Target, a bacterial gamma carbonic anhydrase family protein: MNFVAETARVLGDVRLAEGVSVWYGAVLRGDMAPISVGAKTNLQDLCVVHCDWGRDLAIGANVTIGHNAIVHCRRIGDACLIGMGSILLGGAEIGEGCLIGAGAVVREGAKIPPRSIVVGVPGKVIGETTDAQLADFVERAERYWEVAQRHLRGELMPPAV

Starting design, a 63-residue helical minibinder: GEEKEEIAEQLISVAEYQYYDLGGNLDEDELEEFIDLAEQWANNDDSEEVFEELIDMLIEFFV

A model of the two together, with the target as the first chain:
């Protein structure tokens, strides 16, 4: 019911819900505290998921964790889009329906309200996600699970147009 | 303001890195459009239309 790529490392106390996909070269390391990942969340290539000693990390449902992102926070709410190469520092809590832009750095302990758009270094809230954007985030997560199922079947070529 | 200008510069740098160095999924015309939107946003604090288009491109190309 999950996709875990051959080159991914899922270690320690990591709890994956239904339809989670862990992509190539990703590392989820639940050796300091439990890591939980909600349904249909995708953890893309080369991302890192870890947390501080005794500080459980909860990632919600329908979350997209972009390529090469570093997730070292306390919580990511449902239906977030975490941009490629972003960094979520220890203790940060990200509310539901947020967009974290590519390369953004969310400061240690930051409390990001639901529906925030965060960009830059250091990360700044520059606006709010719309209902249409939130629906798009959920659809992206669902589509990523469809792609993961193609990989489970050995279908690694681009689909015919 | 000055803060939006700094953020726009960072967004442009990320987009250029993706296009020139990483072989991302946007083409040259899309890159130019993104840069133009980011610059407009930085210079026009209250434009909802520019902001919405910028964010749509961010979502489409910079996940």
């Amino acid at each position: 019911m999950n996709f875990v790529a051959e080159t991914a490392r899922v270690l320690g106390d990591v709890r994956l819900a239904e339809g989670v996909s862990v992509w190539y070269g990703a590392v989820l390391r639940g050796d300091m505290a439990p890591i939980s990942v909600g349904a249909k969340t995708n953890l893309q290539d080369l991302c890192v998921v870890h947390c501080d000693w005794g500080r459980d990390l909860a990632i919600g449902a329908n979350v997209t964790i972009g390529h090469n992102a570093i997730v070292h926070c306390r919580r990511i709410g449902d239906a977030c889009l975490i941009g490629m190469g972003s960094i979520l520092l220890g203790g940060a809590e990200i509310g539901e329906g947020c967009l974290i832009g590519a390369g953004a750095v969310v400061r240690e302990g930051a409390k990001i309200p639901p529906r925030s758009i965060v960009v830059g270094v250091p990360g700044k809230v520059i606006g709010e996600t719309t209902d249409a954007q939130l629906a798009d985030f959920v659809e992206r997560a669902e589509r990523y699970w469809e792609v993961a199922q193609r990989h489970l079947r050995g279908e690694l070529m681009p689909p015919a147009v | 303001g000055e803060e939006k200008e700094e953020i726009a510069e960072q967004l442009i740098s990320v987009a250029e890195y993706q296009y020139y160095d990483l072989g991302g999924n946007l083409d040259e015309d899309e890159l130019e459009e993104f840069i133009d939107l980011a610059e407009q946003w930085a210079n026009n604090d209250d434009s909802e239309e520019v902001f919405e288009e910028l964010i749509d491109m961010l979502i489409e190309f910079f996940v």

The site on the target combines hydrophobic strand residues (Ile117, Val119, Ile126), glycine-rich loops around Met84 and Ala102, and a helical stretch bearing Gln133, Phe137 and Arg140. The binder meets it mainly through helices 1 and 3. All structures and outcomes here are computed predictions rather than measurements.

The first trial is Glu3→Ile/Gln10→Ile/Phe51→Asn/Phe61→Asp. Glu3 pairs with target Lys124, Gln10 hydrogen-bonds to the target's Val121 backbone, Phe51 covers target Ile117, Ile126 and Gly127, and Phe61 has no steady partner. The variant ranks worse than the start, which remains the template, the best design so far. No reliable pose emerges; a polar asparagine facing hydrophobic strands is one possible cause.

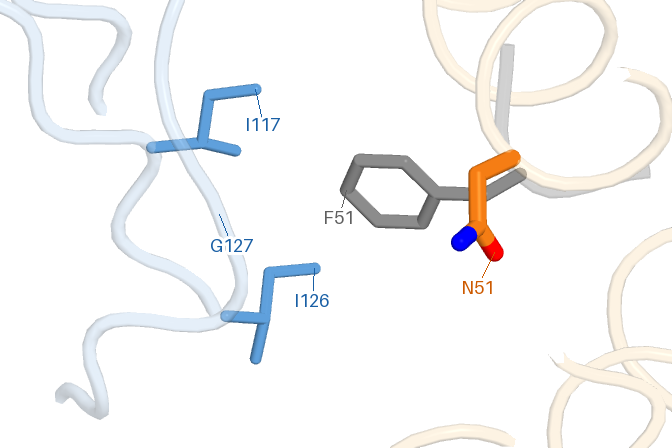
Phe51→Asn, overlaid on the earlier pose, with the old side chain gray, the new one orange, and target Ile117, Ile126 and Gly127 blue. Throughout, dashed lines are the polar contacts of just the one model drawn; only those that persist from model to model count as bonds in the text.

Glu3→Met/Phe51→His/Leu58→Tyr alters the same salt bridge and strand contact, plus a leucine grazing target Leu99 and Val119. Predicted affinity is lower. The binder cannot be placed confidently, so contacts cannot explain the loss.

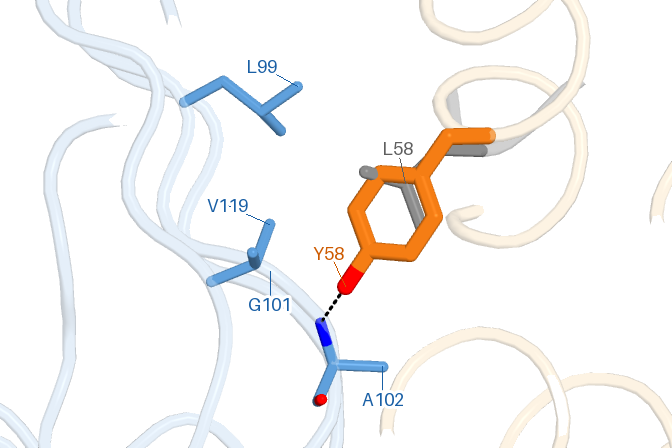
Leu58→Tyr beside target Leu99, Gly101, Ala102 and Val119.

In Ile7→Gln/Ile55→Thr/Glu60→Asp, Ile7 starts against target Lys124 and Ile126, Ile55 against target Ile117, and Glu60 just reaches target Arg140. The ranking is about level, and the template stays. Gln7 retains only Lys124, Thr55 adds a hydrogen bond to target Gln133, and Asp60 forms a salt bridge with Arg140. Polar gains may offset lost hydrophobic contact.

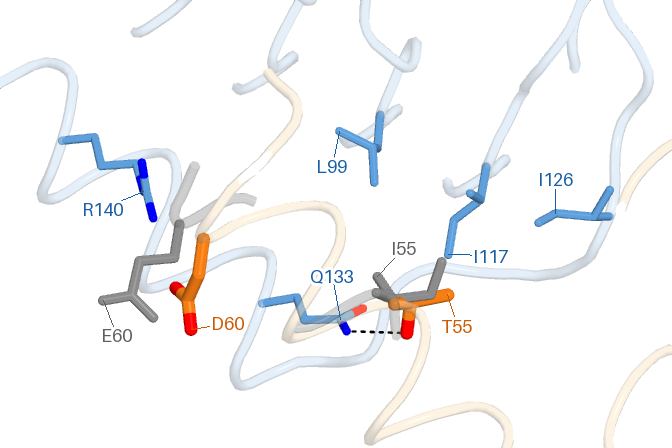
Ile55→Thr/Glu60→Asp with target Ile117, Gln133 and Arg140.

Phe62→Gln replaces a ring that only brushes target Ala102. Predicted affinity rises, and this becomes the template. The backbones of Gln62 and Ala102 now share a hydrogen bond, suggesting that the slimmer side chain lets helix 3 settle against the loop.

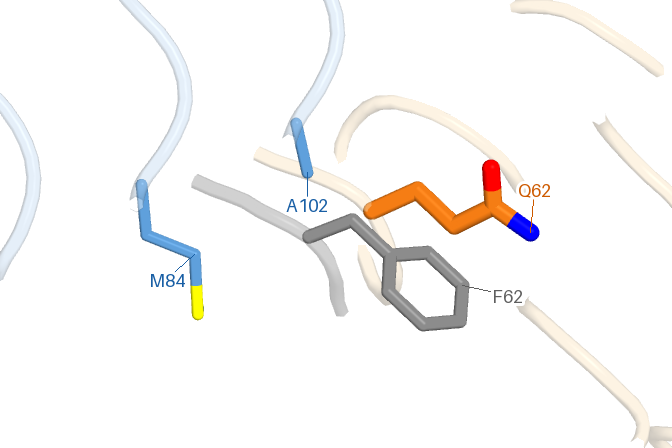
Phe62→Gln near target Met84 and Ala102.

Next comes Ile7→Thr/Leu11→Met/Phe51→Leu/Glu52→Ser. Ile7 and Phe51 lie on the target strands, Leu11 on target Val119, and Glu52 skims target Gln133. The set is computed to be unfavorable. Its pose is uncertain, though shrinking two strand-facing side chains may contribute.

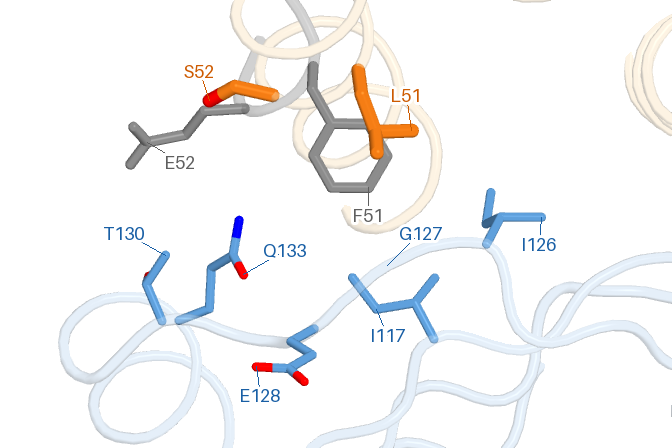
Phe51→Leu/Glu52→Ser with target Ile117, Ile126, Thr130 and Gln133.

Asp56→Ser shortens a residue hydrogen-bonded to target Gln133. Predicted affinity hardly moves, and Asp56 stays. Serine makes no steady contact, so that bond appears to be worth little.

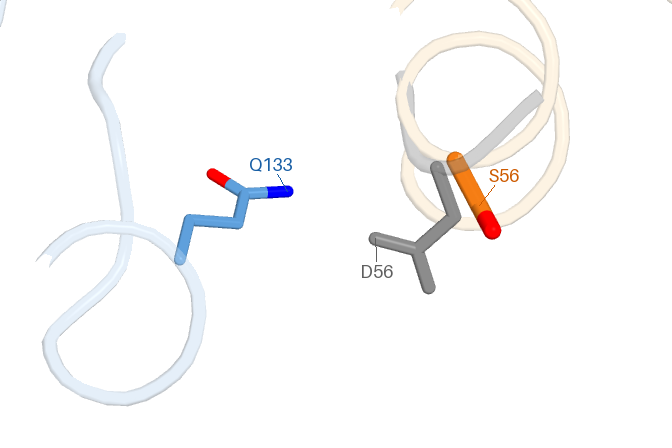
Asp56→Ser beside target Gln133.

Gln10→Leu exchanges the amide bonded to the target's Val121 backbone for a hydrocarbon. It ranks better and is carried forward. Leu10 and Val14 now rest on target Val119, Leu11 shifts to target Ile126, and Tyr17 reaches target Ala102, while Ile7 leaves target Lys124 and Trp41 leaves Ile126. A nonpolar partner for Val119 seems to reseat helix 1.

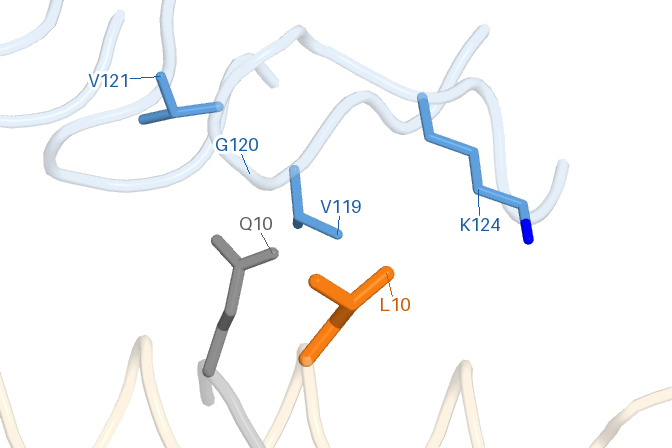
Gln10→Leu among target Val119, Gly120, Val121 and Lys124.

Glu6→Ile/Leu11→Ile/Gln18→Thr/Val63→Ile involves, respectively, a salt bridge to target Lys124, packing against target Ile126 and Ala102, and a backbone hydrogen bond to target Gln44. The result is a large predicted loss, with no dependable pose. Removing the charge pair may hurt, as may adding three beta-branched residues, generally weaker helix formers, to helix 1.

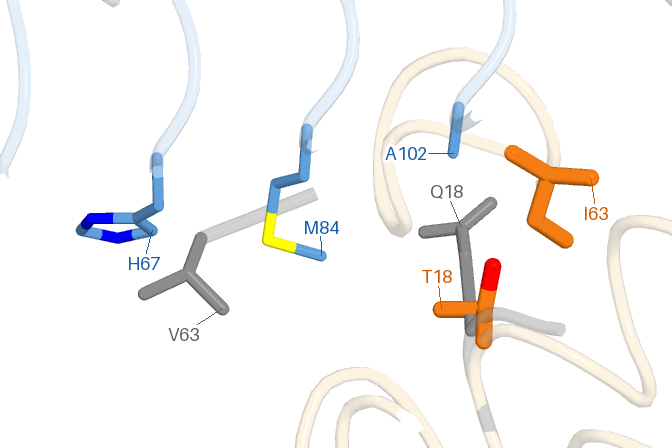
Val63→Ile/Gln18→Thr, overlaid on the earlier pose, with target His67, Met84 and Ala102.

Before Val14→Ser/Gln18→Ala/Leu58→Phe, Val14 touches target Val119, Gln18 touches target Ala102, and Leu58 has no stable partner. Predicted affinity is higher, and all three replacements enter the template. Ser14 hydrogen-bonds to the Ala102 backbone, Ala18 makes only glancing contact, and Phe58 spans target Leu99, Gly101 and Val119. Gln62 gains a backbone bond with target Met84 and Val63 meets target Thr64, though Phe51 leaves target Ile126. The ring plausibly fills a gap while smaller residues accommodate the loop, but their shares cannot be separated.

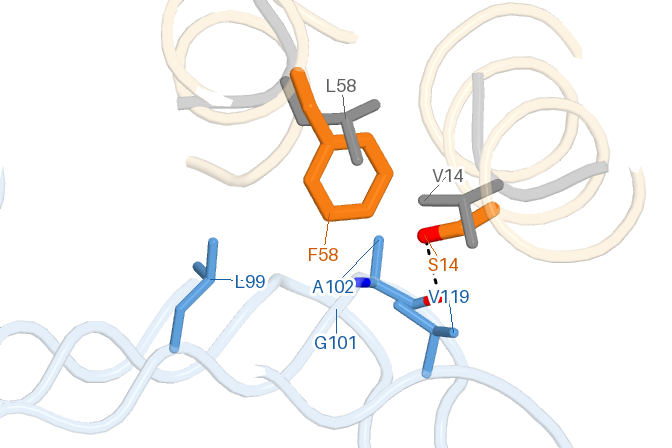
Val14→Ser/Leu58→Phe with target Leu99, Gly101, Ala102 and Val119.

The next trial is Tyr17→Ser/Ala18→Glu/Gly24→Met/Ile59→Leu. Tyr17 lies over target Ala102 and Gly103, Ala18 and Gly24 graze target Met84, and Ile59 sits against target Leu99, Gln133 and Phe137. Predicted affinity falls sharply. Without a trustworthy pose, the missing ring and added bulk near Met84 are only candidate causes.

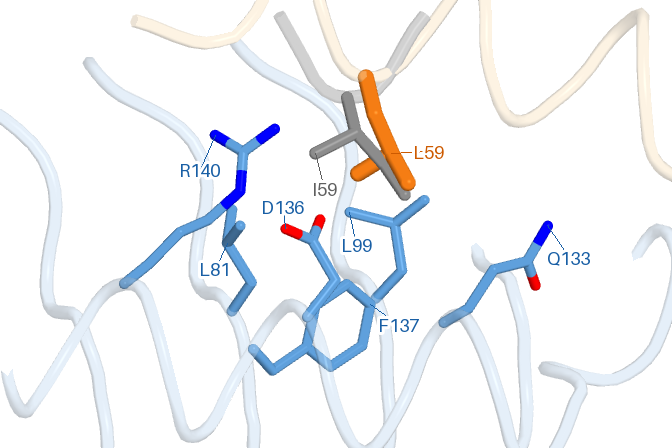
Ile59→Leu among target Leu99, Gln133, Phe137 and Arg140.

Glu48→Gln neutralizes a helix 3 residue with no lasting target contact. It ranks about the same and is not kept. Gln48 is equally unengaged, and Glu52 loses a hydrogen bond to target Thr130, apparently at little cost.

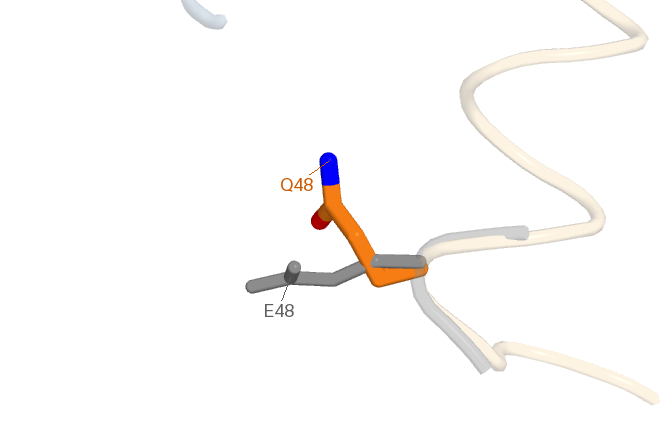
Glu48→Gln, with no target residue close enough to draw.

Glu52→Asn changes that Thr130 partner, whose backbone also bonds to target Gln133. Predicted affinity is essentially unchanged, and the template stands. Asn52 keeps the backbone bond and packs against Thr130 without bonding to it, again suggesting a dispensable hydrogen bond.

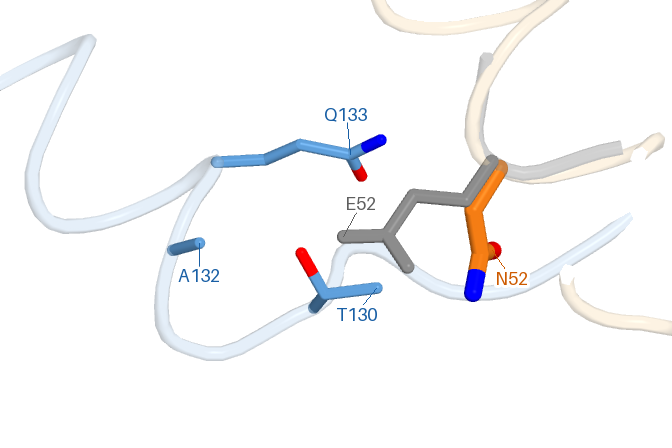
Glu52→Asn near target Thr130, Ala132 and Gln133.

Ser14→Tyr enlarges the residue bonded to the target's Ala102 backbone. The variant ranks far worse. Tyr14 keeps that bond, adds another to target Gly120 and packs against target Gly101 and Ala102, while Phe51 gains strand contacts. However, Tyr17 loses its hold on the loop and Glu6 its salt bridge. The bulky ring probably displaces the rest of helix 1.

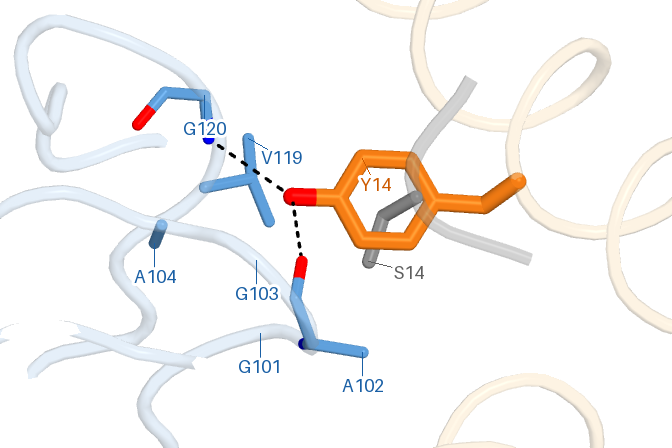
Ser14→Tyr with target Gly101, Ala102, Gly103 and Gly120.

Leu26→Val/Asp27→Ser/Asp45→Pro/Glu52→Asn combines three loop positions lacking steady target contact with the residue beside target Thr130. It is computed to be favorable and becomes the template. The loop residues remain unengaged, Asn52 behaves as before, and Phe51 settles onto target Ile117 and Gly127. Since Glu52→Asn alone is neutral, the loop replacements probably matter, perhaps by shaping the binder's fold.

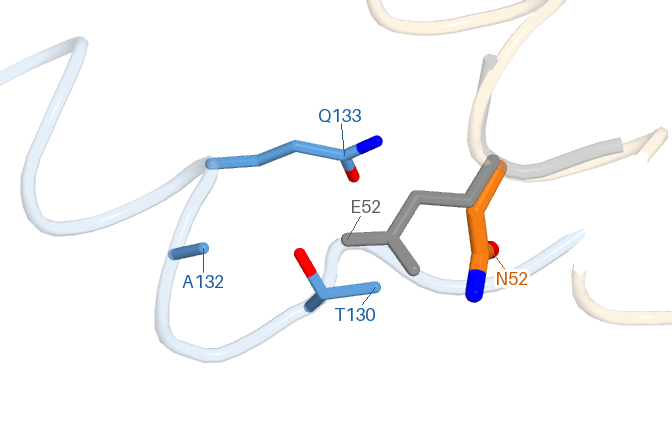
Glu52→Asn with target Thr130, Ala132 and Gln133.

Leu11→Ile moves the branch point of a side chain resting on target Ile126. Predicted affinity falls. Ile11 still touches Ile126, while Asn52 leaves target Thr130 and Ile59 meets target Arg140. Branching nearer the backbone may shift how the helices sit.

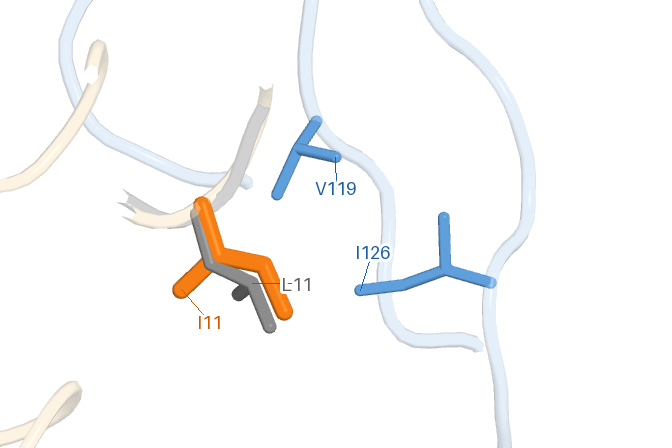
Leu11→Ile beside target Val119 and Ile126.

In Tyr17→Phe/Phe58→Asp/Gln62→Asn, Tyr17 begins on target Ala102 and Gly103, Phe58 on target Leu99, Gly101 and Val119, and Gln62 bonded to target Met84 and Ala102. The predicted loss is large. Phe17 preserves its loop contacts, but Asp58 scarcely reaches the target, Asn62 loses Ala102, and Glu60 approaches the like-charged target Asp136. A carboxylate facing a hydrophobic patch is the likeliest cause, though it is not tested alone.

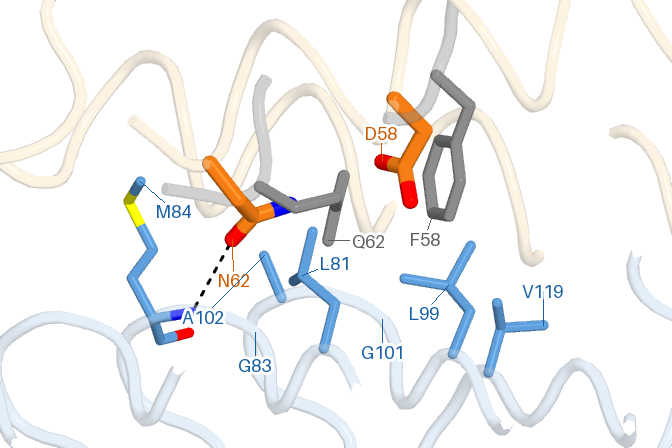
Gln62→Asn/Phe58→Asp with target Met84, Leu99, Ala102 and Val119.

Glu3→Thr replaces a residue that by now has no steady partner. The ranking holds level, so Glu3 remains. Thr3 is also free, and Glu2 takes over from Glu6 in pairing with target Lys124, probably an even exchange.

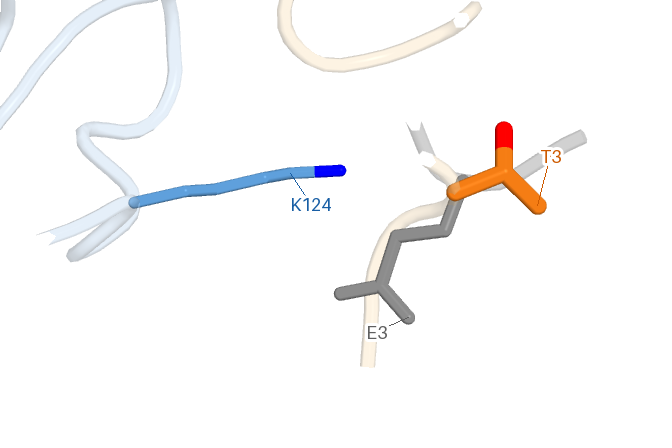
Glu3→Thr near target Lys124.

Gly24→Ala adds a methyl group to a loop residue skimming target Met84. This is a predicted gain, and it is kept. Ala24 touches Met84 just as lightly, so contacts do not explain it; a less flexible loop is one possibility.

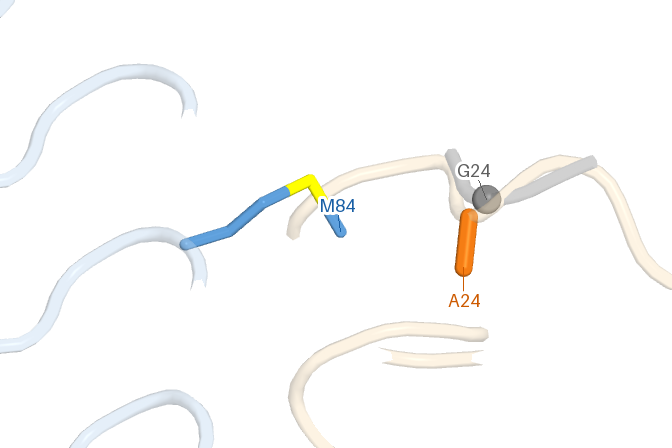
Gly24→Ala beside target Met84.

For Glu3→Pro/Glu60→Ala/Val63→Phe, the template has Glu3 brushing target Lys124, Glu60 paired with target Arg140, and Val63 on target Thr64 and Leu81. Predicted affinity is about the same, and the set is not adopted. Pro3 and Ala60 lack partners, Phe63 extends to Arg140, and Ile59 and Gln62 pack more widely. That packing may balance the loss of the salt bridge and of Gln62's bond to target Met84.

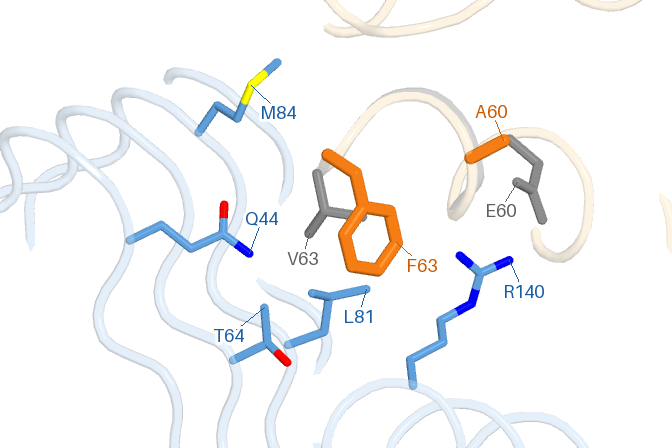
Val63→Phe/Glu60→Ala with target Thr64, Leu81 and Arg140.

The best design carries Gln10→Leu/Val14→Ser/Gln18→Ala/Gly24→Ala/Leu26→Val/Asp27→Ser/Asp45→Pro/Glu52→Asn/Leu58→Phe/Phe62→Gln. It ranks far better than the start, and its interface is predicted with confidence.

Final design: GEEKEEIAELLISSAEYAYYDLGANVSEDELEEFIDLAEQWANNPDSEEVFNELIDMFIEFQV

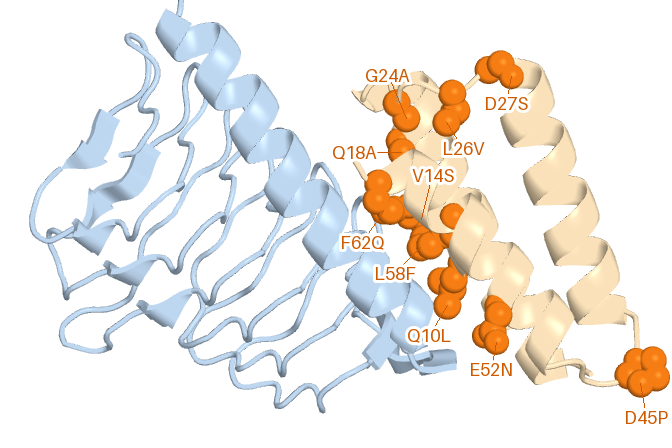
The final complex, with the target pale blue, the binder pale orange, and side chains that differ from the start as orange spheres.

The predictions favor a binder that covers the target's strands with hydrophobic side chains: Leu10 on target Val119, Ile7 and Leu11 on target Ile126, Phe51 and Ile55 on target Ile117, and Phe58 across target Leu99 and Val119. Ile59 extends this surface to target Phe137. At the target's Met84 and Ala102 loops, they favor hydrogen bonds to backbone, from a small Ser14 and a flexible Gln62, with a ring at binder position 17 over target Gly103. Alanine is preferred to glycine at binder position 24. The polar side-chain contacts of binder positions 52, 56 and 60 appear more negotiable.

The predictions disfavor tyrosine at 14, despite its extra contacts, and isoleucine at 11. On the weaker evidence of combined replacements, they also argue against a charge at 58, losing the ring at 17, or giving up Phe51.